The target, phosphonate C-P lyase system protein PhnH from Pseudomonadota: MSEVTDQDLQAWGPQRQQGVFRQLMRAFSFPGRIETLAGDAALTQTLATLVDSEVTLADPQQLIDALTRQRLQTRMAGAERAQFIVADGGLPPAFEPSLGTLESPELGATILLQVAKLGEGAAWQLSGPGIAASQSLAIAGLDPAWIARRRCWNEGFPLGVDLILIDRSRVLALPRTTSITPVTRITAQGEQ

The starting binder, a nanobody: QVQLQESGGGLVQAGGSLRLSCAASGNTDGIVPMGWYRQAPGKEREFVASILMEKMKDYADSVKGRFTISRDNAKNTVYLQMNSLKPEDTAVYYCAVLGRGPGPTGEEDYYWGQGTQVTVSS

In silico complex, binder last:
């Protein structure tokens, strides 16, 4: 006997997926803006919306439960080749993703990066397309090595990777074009 | 301050195909979501397809399997390949970019092209 929960049915329904896709469009158009999804299964909803049998997925830390992985019906691949990667943002990056090519920059990975909480924690400053001047963003449970490695991966625009940061119920996007830097104190001391 | 130029519309027999193009110019730095909408005479403008990036696409139920959206980022151009056309596909087709509008973000933040007429005869 196998019974699909109401939340599982909602995540896989076409109306929910259209709604989540629109929220992701807003997140990419306005980087750093937090989108709140219905319920508390933001990773599953994002996966159900973006990942199917036409794309490849890496889950090197097994963050996706077995039932969800089965329902996605996607092709699993190593992190170096996958179009989508799920990773724990609280651990430093442990792989080198595909960055795409000049002819096909979309082959650069989209990394779904799990964090503890969006809107709290260490502060970052964002700028770039979709941001009027600059914008602050706080992220709890993000190892700063992710931001450092992302900068390196994205040096050769249009090659690079895009991030979707996900907590329990919320998402935001950091497209490869977004500049993100730590908020630093500007004081006479100069260090801390 | 994105400018959108649609092309590829015209008259076609039912069952035929057309390919629409939308070239973006102006402040096109960075990749933004793009999409296609259509408006038939006497009806509201309706969603057809959108692309966030080549691997992230969405379609209205009425066009799934017949229409394909694609993107050439090197040319800042989005395409709509329309196959198996039906008379009910007759409409003005508008290219849209989701971008900065007044106030907080929302679906009202679309920038639109001038539209291109598609007419499907029986």

The site centred on a helical stretch of the target bearing Phe21, Met25, Phe28 and Ser29, flanked by strand residues Phe84 and Thr110 and several loops. Both chains are numbered sequentially, without an antibody numbering scheme. All structures and binding effects here were predicted by computer, not measured in a laboratory. Each mutant was built from the working design, the best one up to that point.

## Mutant 1: L52E

The L52E mutant should bind far less avidly than the working design, still the starting nanobody. Leu52, in CDR2, had rested against the target's Phe28, whereas the mutant could not be placed reliably. A carboxylate was probably costly to bury beside an aromatic ring.

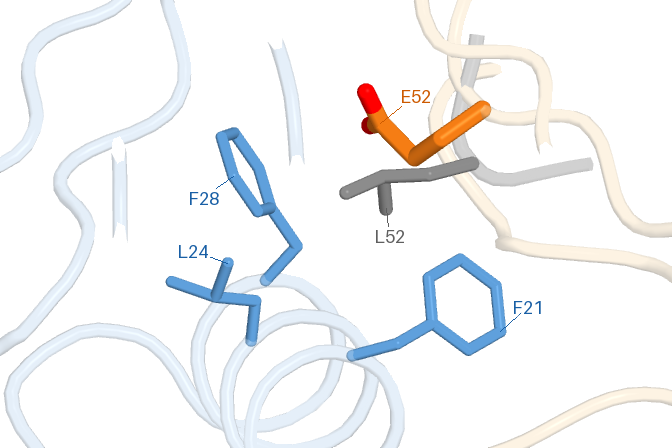
L52E near the target's Phe21, Leu24 and Phe28, with the old side chain gray, the new one orange and target residues blue. These views use one predicted model apiece and draw its polar contacts as dashes; the text goes by what most predictions agree on, which may be fewer bonds.

## Mutant 2: P33K

In terms of binding, P33K presumably made the nanobody far inferior to the working design. Pro33, in CDR1, had nestled against the target's Met25 and Ser29. No dependable complex emerged with lysine, perhaps too long and charged for that space.

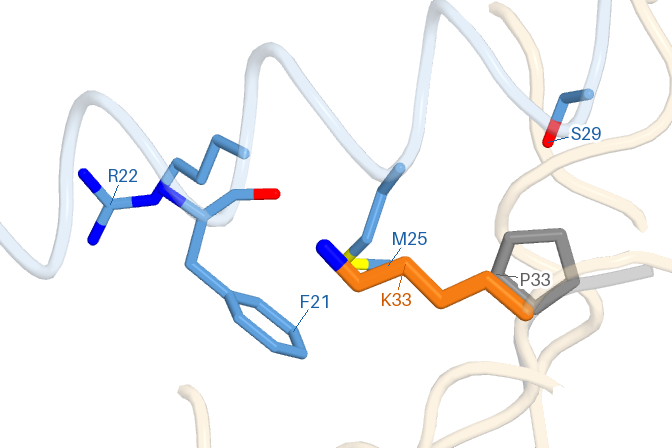
P33K, overlaid on the earlier pose, near the target's Met25 and Ser29.

## Mutant 3: K55L, G99V, T105D

The K55L, G99V, T105D variant was dropped, with much weaker predicted binding. Its position was uncertain. Lys55, in CDR2, had hydrogen-bonded to the target's Thr110 and the backbone of Glu106 and Gly108, which leucine's side chain cannot do. CDR3's Gly99 and Thr105 had made little contact, though neither mutation could be cleared.

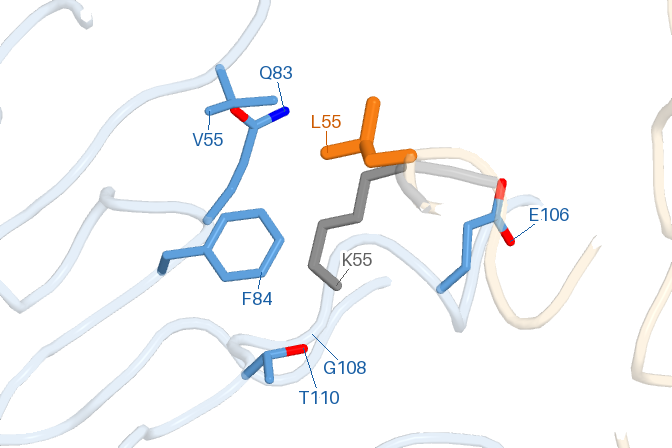
K55L beside the target's Gln83, Phe84, Glu106, Gly108 and Thr110.

## Mutant 4: G30T

The G30T mutant should bind less avidly than the working design. Gly30, in CDR1, had only grazed the target's Thr177, yet threonine left the docking unresolved. The loop may have needed glycine's backbone freedom.

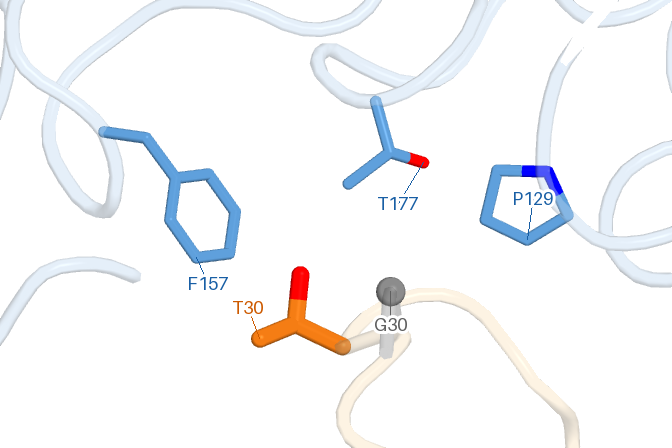
G30T, overlaid on the earlier pose, near the target's Pro129, Phe157 and Thr177.

## Mutant 5: M53H

M53H presumably made the nanobody an inferior binder. In CDR2, Met53 had brushed the target's Thr110 and Asp162. His53 leaned on the target's Glu106, and the binder's Met56 reached Phe28. These added contacts did not explain the decline.

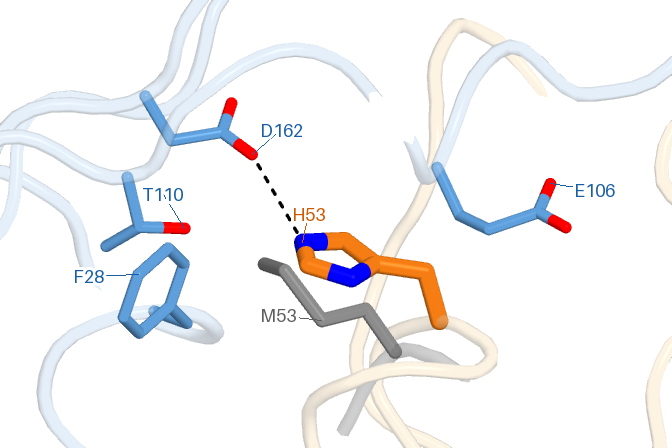
M53H among the target's Phe28, Glu106, Thr110 and Asp162.

## Mutant 6: P104V

The P104V variant was kept as the working design, with much stronger predicted binding. Both proline and valine merely skimmed the target's Arg33. Elsewhere, the binder's Asp29, Ile31 and Lys55 gained contacts with the target's Pro129, Pro175 and Gln83 backbone, respectively. Freeing CDR3 of this proline may have let the nanobody settle better.

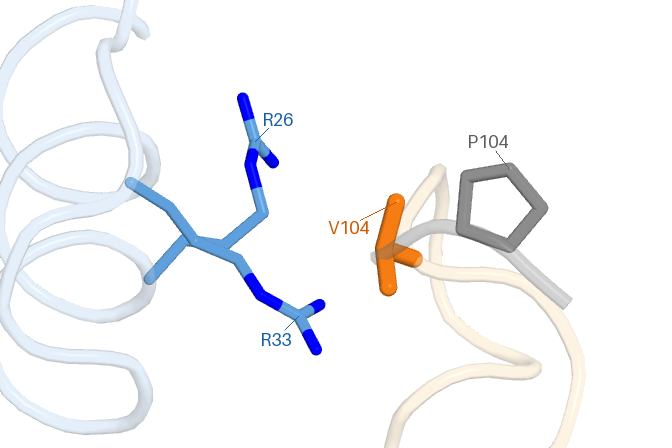
P104V near the target's Arg26 and Arg33, with the old binder overlaid on the new pose.

## Mutant 7: I31N, K57E, G99A

The I31N, K57E, G99A mutant should bind far less avidly than the working design. No trustworthy pose was found. Ile31 had lain against the target's Phe28 and Pro175, while Lys57 and Gly99 were peripheral. Polar asparagine may have spoiled that greasy contact, but the mutations were not separated.

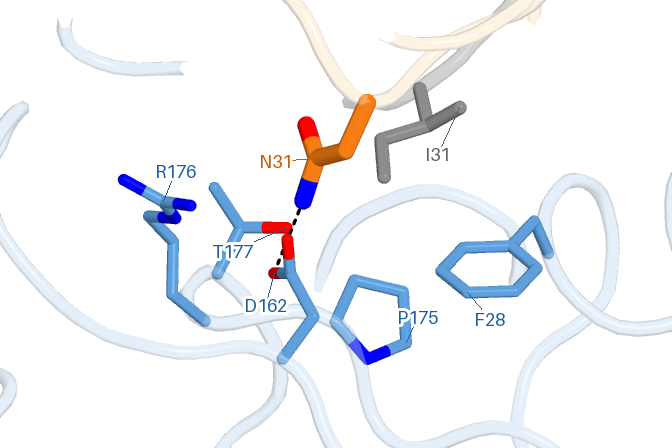
I31N near the target's Phe28 and Pro175.

## Mutant 8: K55S

For binding, K55S presumably left the nanobody far inferior, and its placement became unreliable. Lys55 had stretched along the target's Gln83 and Phe84, hydrogen-bonding to Thr110 and the backbone of Gln83 and Gly108. Serine, although polar, probably lacked the reach.

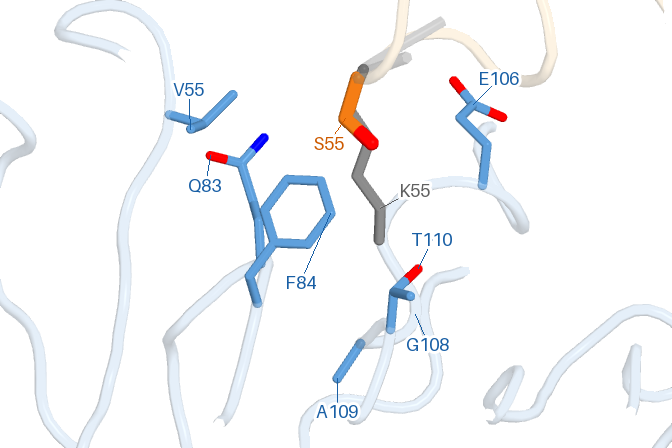
K55S, overlaid on the earlier pose, near the target's Gln83, Phe84, Gly108 and Thr110.

## Mutant 9: D29T, M56F, K57W

The D29T, M56F, K57W variant was dropped, with much weaker predicted binding. It found no convincing fit. Asp29 had touched the target's Pro129, and flexible Met56 had fitted among the target's Phe21, Leu50, Phe84 and Thr110. Rigid rings at binder positions 56 and 57 may have crowded this hollow.

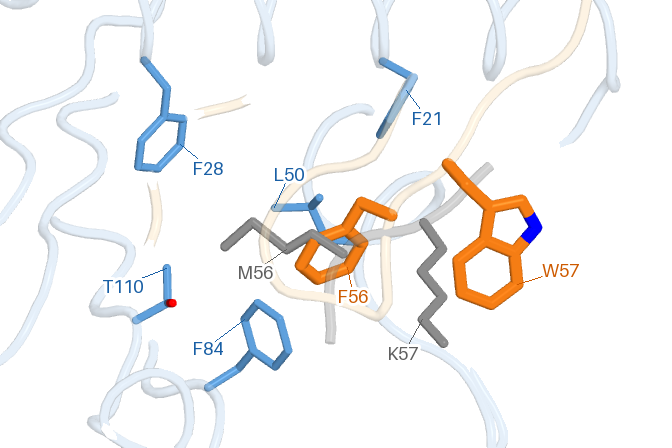
M56F and K57W near the target's Phe21, Leu50, Phe84 and Thr110.

## Mutant 10: P33A, E54Y, D58L

The P33A, E54Y, D58L mutant should bind more avidly, and it became the working design. Leu58 kept aspartate's contacts with the target's Gln18 and Phe21 and added Gln17, plausibly suiting the ring better. Ala33 retained only the target's Met25, and position 54 stayed marginal. The pose shifted, and the binder's Asp29 and Ile31 lost contacts, so credit could not be assigned.

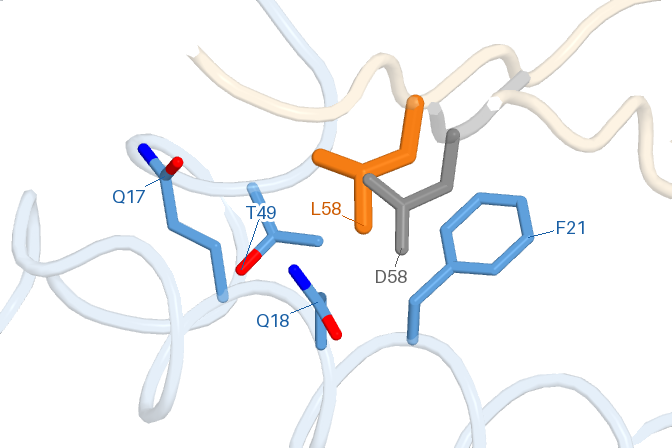
D58L beside the target's Gln17, Gln18 and Phe21.

## Mutant 11: A33P, K57E, R100N

Together, A33P, K57E and R100N presumably made the nanobody a far inferior binder. Pro33 added the target's Phe28 and Ser29, and position 57 remained peripheral. In CDR3, Arg100 had covered the target's Ser29, Pro129 and Gly130, but shorter Asn100 met only Phe30, one possible cause.

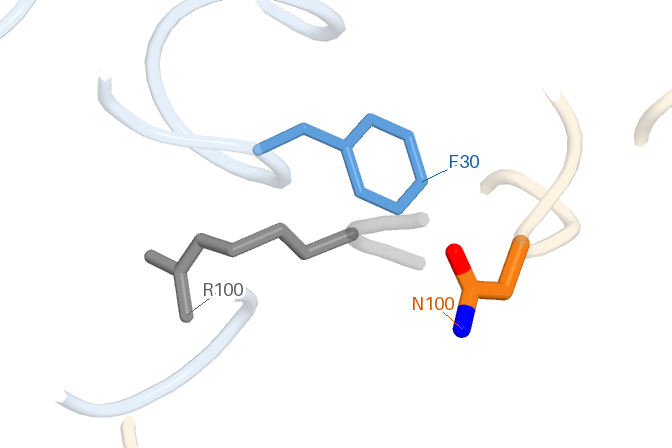
R100N near the target's Phe30, with the old binder overlaid on the new pose.

## Mutant 12: L52E, Y54F, R100K

The L52E, Y54F, R100K variant was dropped, with much weaker predicted binding. Its pose was indeterminate. Leu52 had by now been surrounded by the target's Phe21, Leu24, Met25 and Phe28. Glutamate, already harmful alone, was a likelier cause than the two conservative mutations.

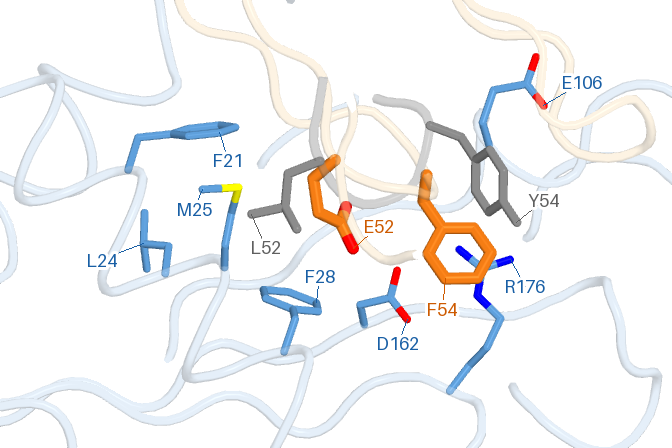
L52E and Y54F near the target's Phe21, Leu24, Met25, Phe28 and Glu106.

## Mutant 13: L58R

The L58R mutant should bind far less avidly than the working design. Arginine kept leucine's partners and added hydrogen bonds to the target's Gln17 and Pro14 backbone, while the binder's Ser50 lost Phe21. The bonds perhaps failed to repay the burial of a bulky, charged group.

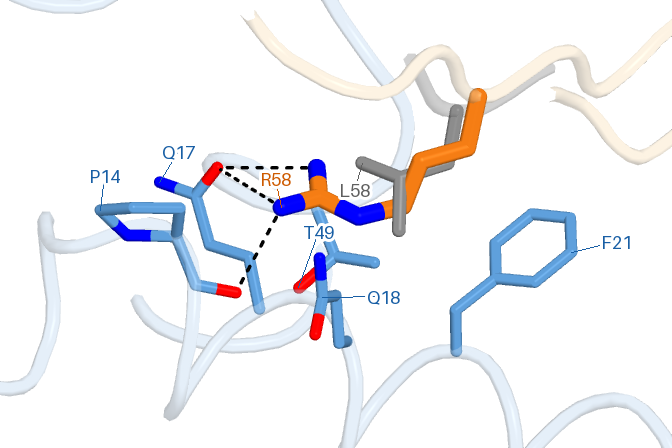
L58R beside the target's Pro14, Gln17, Gln18 and Phe21.

## Mutant 14: V32H

In terms of binding, V32H presumably made the nanobody inferior. CDR1's Val32 had sat against the target's Ser29, whereas histidine met Phe28 and Pro175. The binder's Arg100 lost the target's Ser29, but Leu98 gained it. These mixed changes offered no clear explanation.

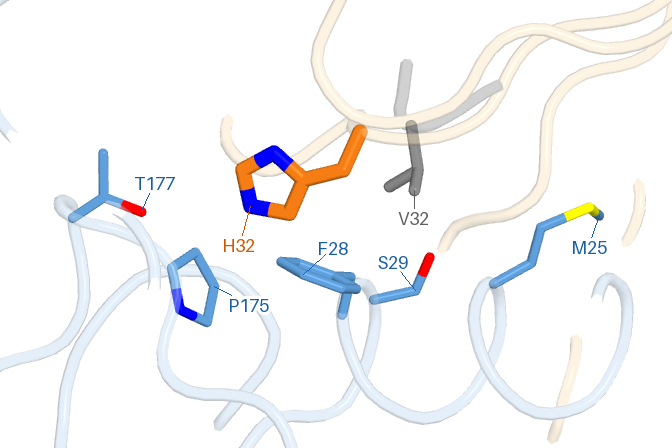
V32H among the target's Phe28, Ser29 and Pro175.

## Mutant 15: R100L, P102T, Y110F

The R100L, P102T, Y110F variant was kept as the working design, with stronger predicted binding. Leu100 preserved arginine's contacts, Thr102 came just within reach of the target's Phe30, and Phe110 settled against the target's Arg22. The backbone of the binder's Gly99 and Gly101 now hydrogen-bonded to the target's Ser29. CDR3 apparently sat more closely, though no mutation was isolated.

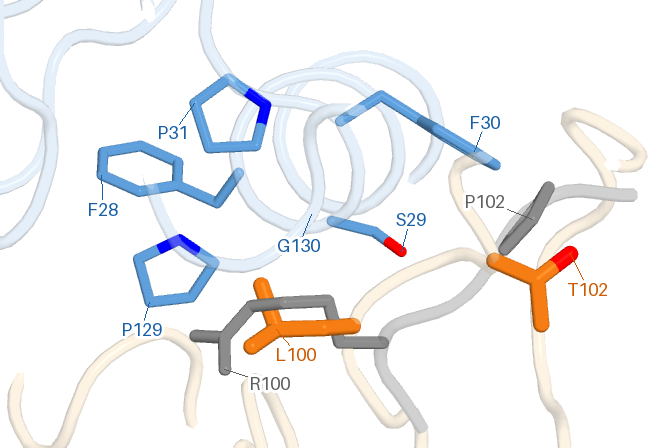
R100L and P102T near the target's Ser29, Phe30, Pro129 and Gly130.

## Mutant 16: M53S, L58N, L100P

The M53S, L58N, L100P mutant should bind far less avidly than the working design. Ser53 nearly lost the target's Phe28, and Asn58 lost Gln17 and Gln18. Pro100 kept leucine's partners, but CDR3's backbone bonds to the target's Ser29 vanished, possibly because proline constrained the loop. Any of these losses could have mattered.

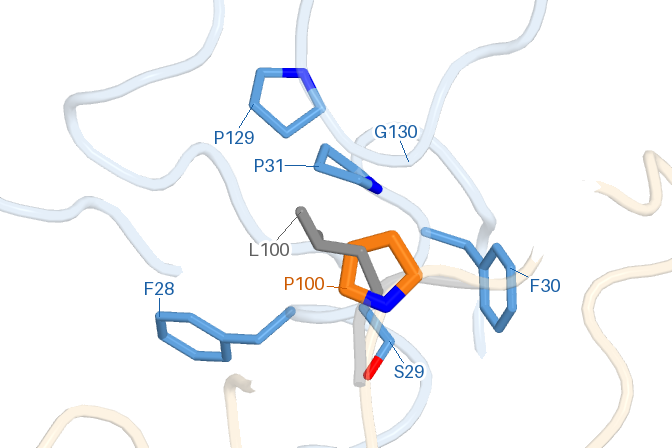
L100P near the target's Ser29, Pro129 and Gly130.

## Mutant 17: L52I

L52I presumably made the nanobody a far inferior binder. Isoleucine touched the same hydrophobic cluster as leucine, and the binder's Lys64 gained a salt bridge to the target's Asp52. However, CDR3 lost its backbone bonds to the target's Ser29 and its contact with Pro129. Branching nearer the backbone may have nudged the nanobody out of register.

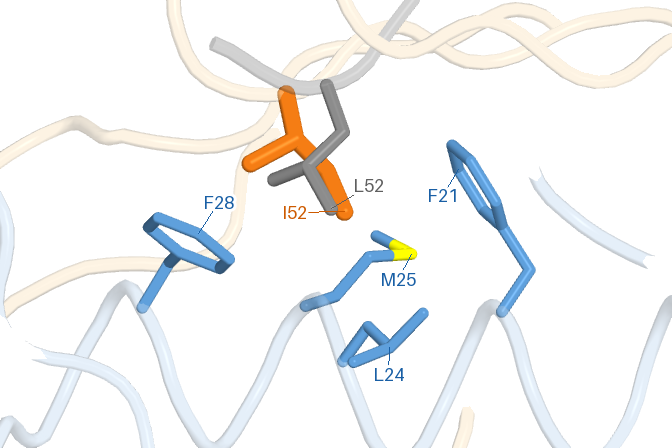
L52I among the target's Phe21, Leu24, Met25 and Phe28.

## What the predictions favored

Mutant 15 was the best design, with a confidently modelled interface and far stronger predicted binding than the start. It carried P33A, E54Y, D58L, R100L, P102T, P104V and Y110F.

Its sequence: QVQLQESGGGLVQAGGSLRLSCAASGNTDGIVAMGWYRQAPGKEREFVASILMYKMKLYADSVKGRFTISRDNAKNTVYLQMNSLKPEDTAVYYCAVLGLGTGVTGEEDFYWGQGTQVTVSS

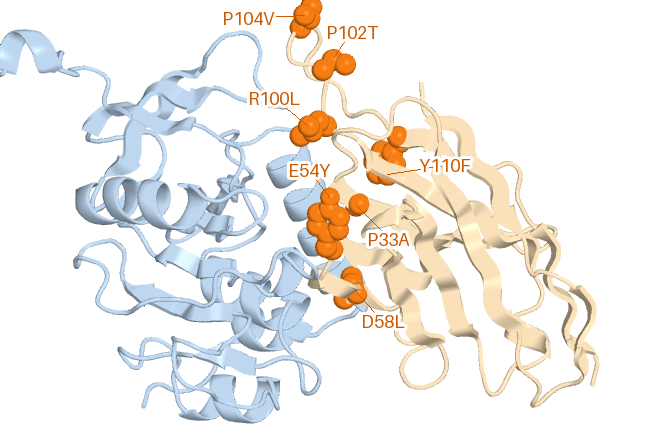
The final complex, with the target pale blue, the binder pale orange and side chains that differ from the start as orange spheres.

The predictions favored leucine at binder position 52, filling the patch formed by the target's Phe21, Leu24, Met25 and Phe28, with Met53 and Met56 alongside. They favored Lys55 for its long reach to the target's Thr110 and nearby backbone, a compact residue at 33, and leucine at 58 over the target's Phe21. In CDR3, they favored valine over proline at 104 and a loop that hydrogen-bonded to the target's Ser29, with Leu100 against Pro129 and Gly130.

The changes to avoid were glutamate or isoleucine at binder position 52, lysine at 33, a short side chain at 55 and arginine at 58. Threonine at 30 and histidine at 32 or 53 carried smaller predicted costs.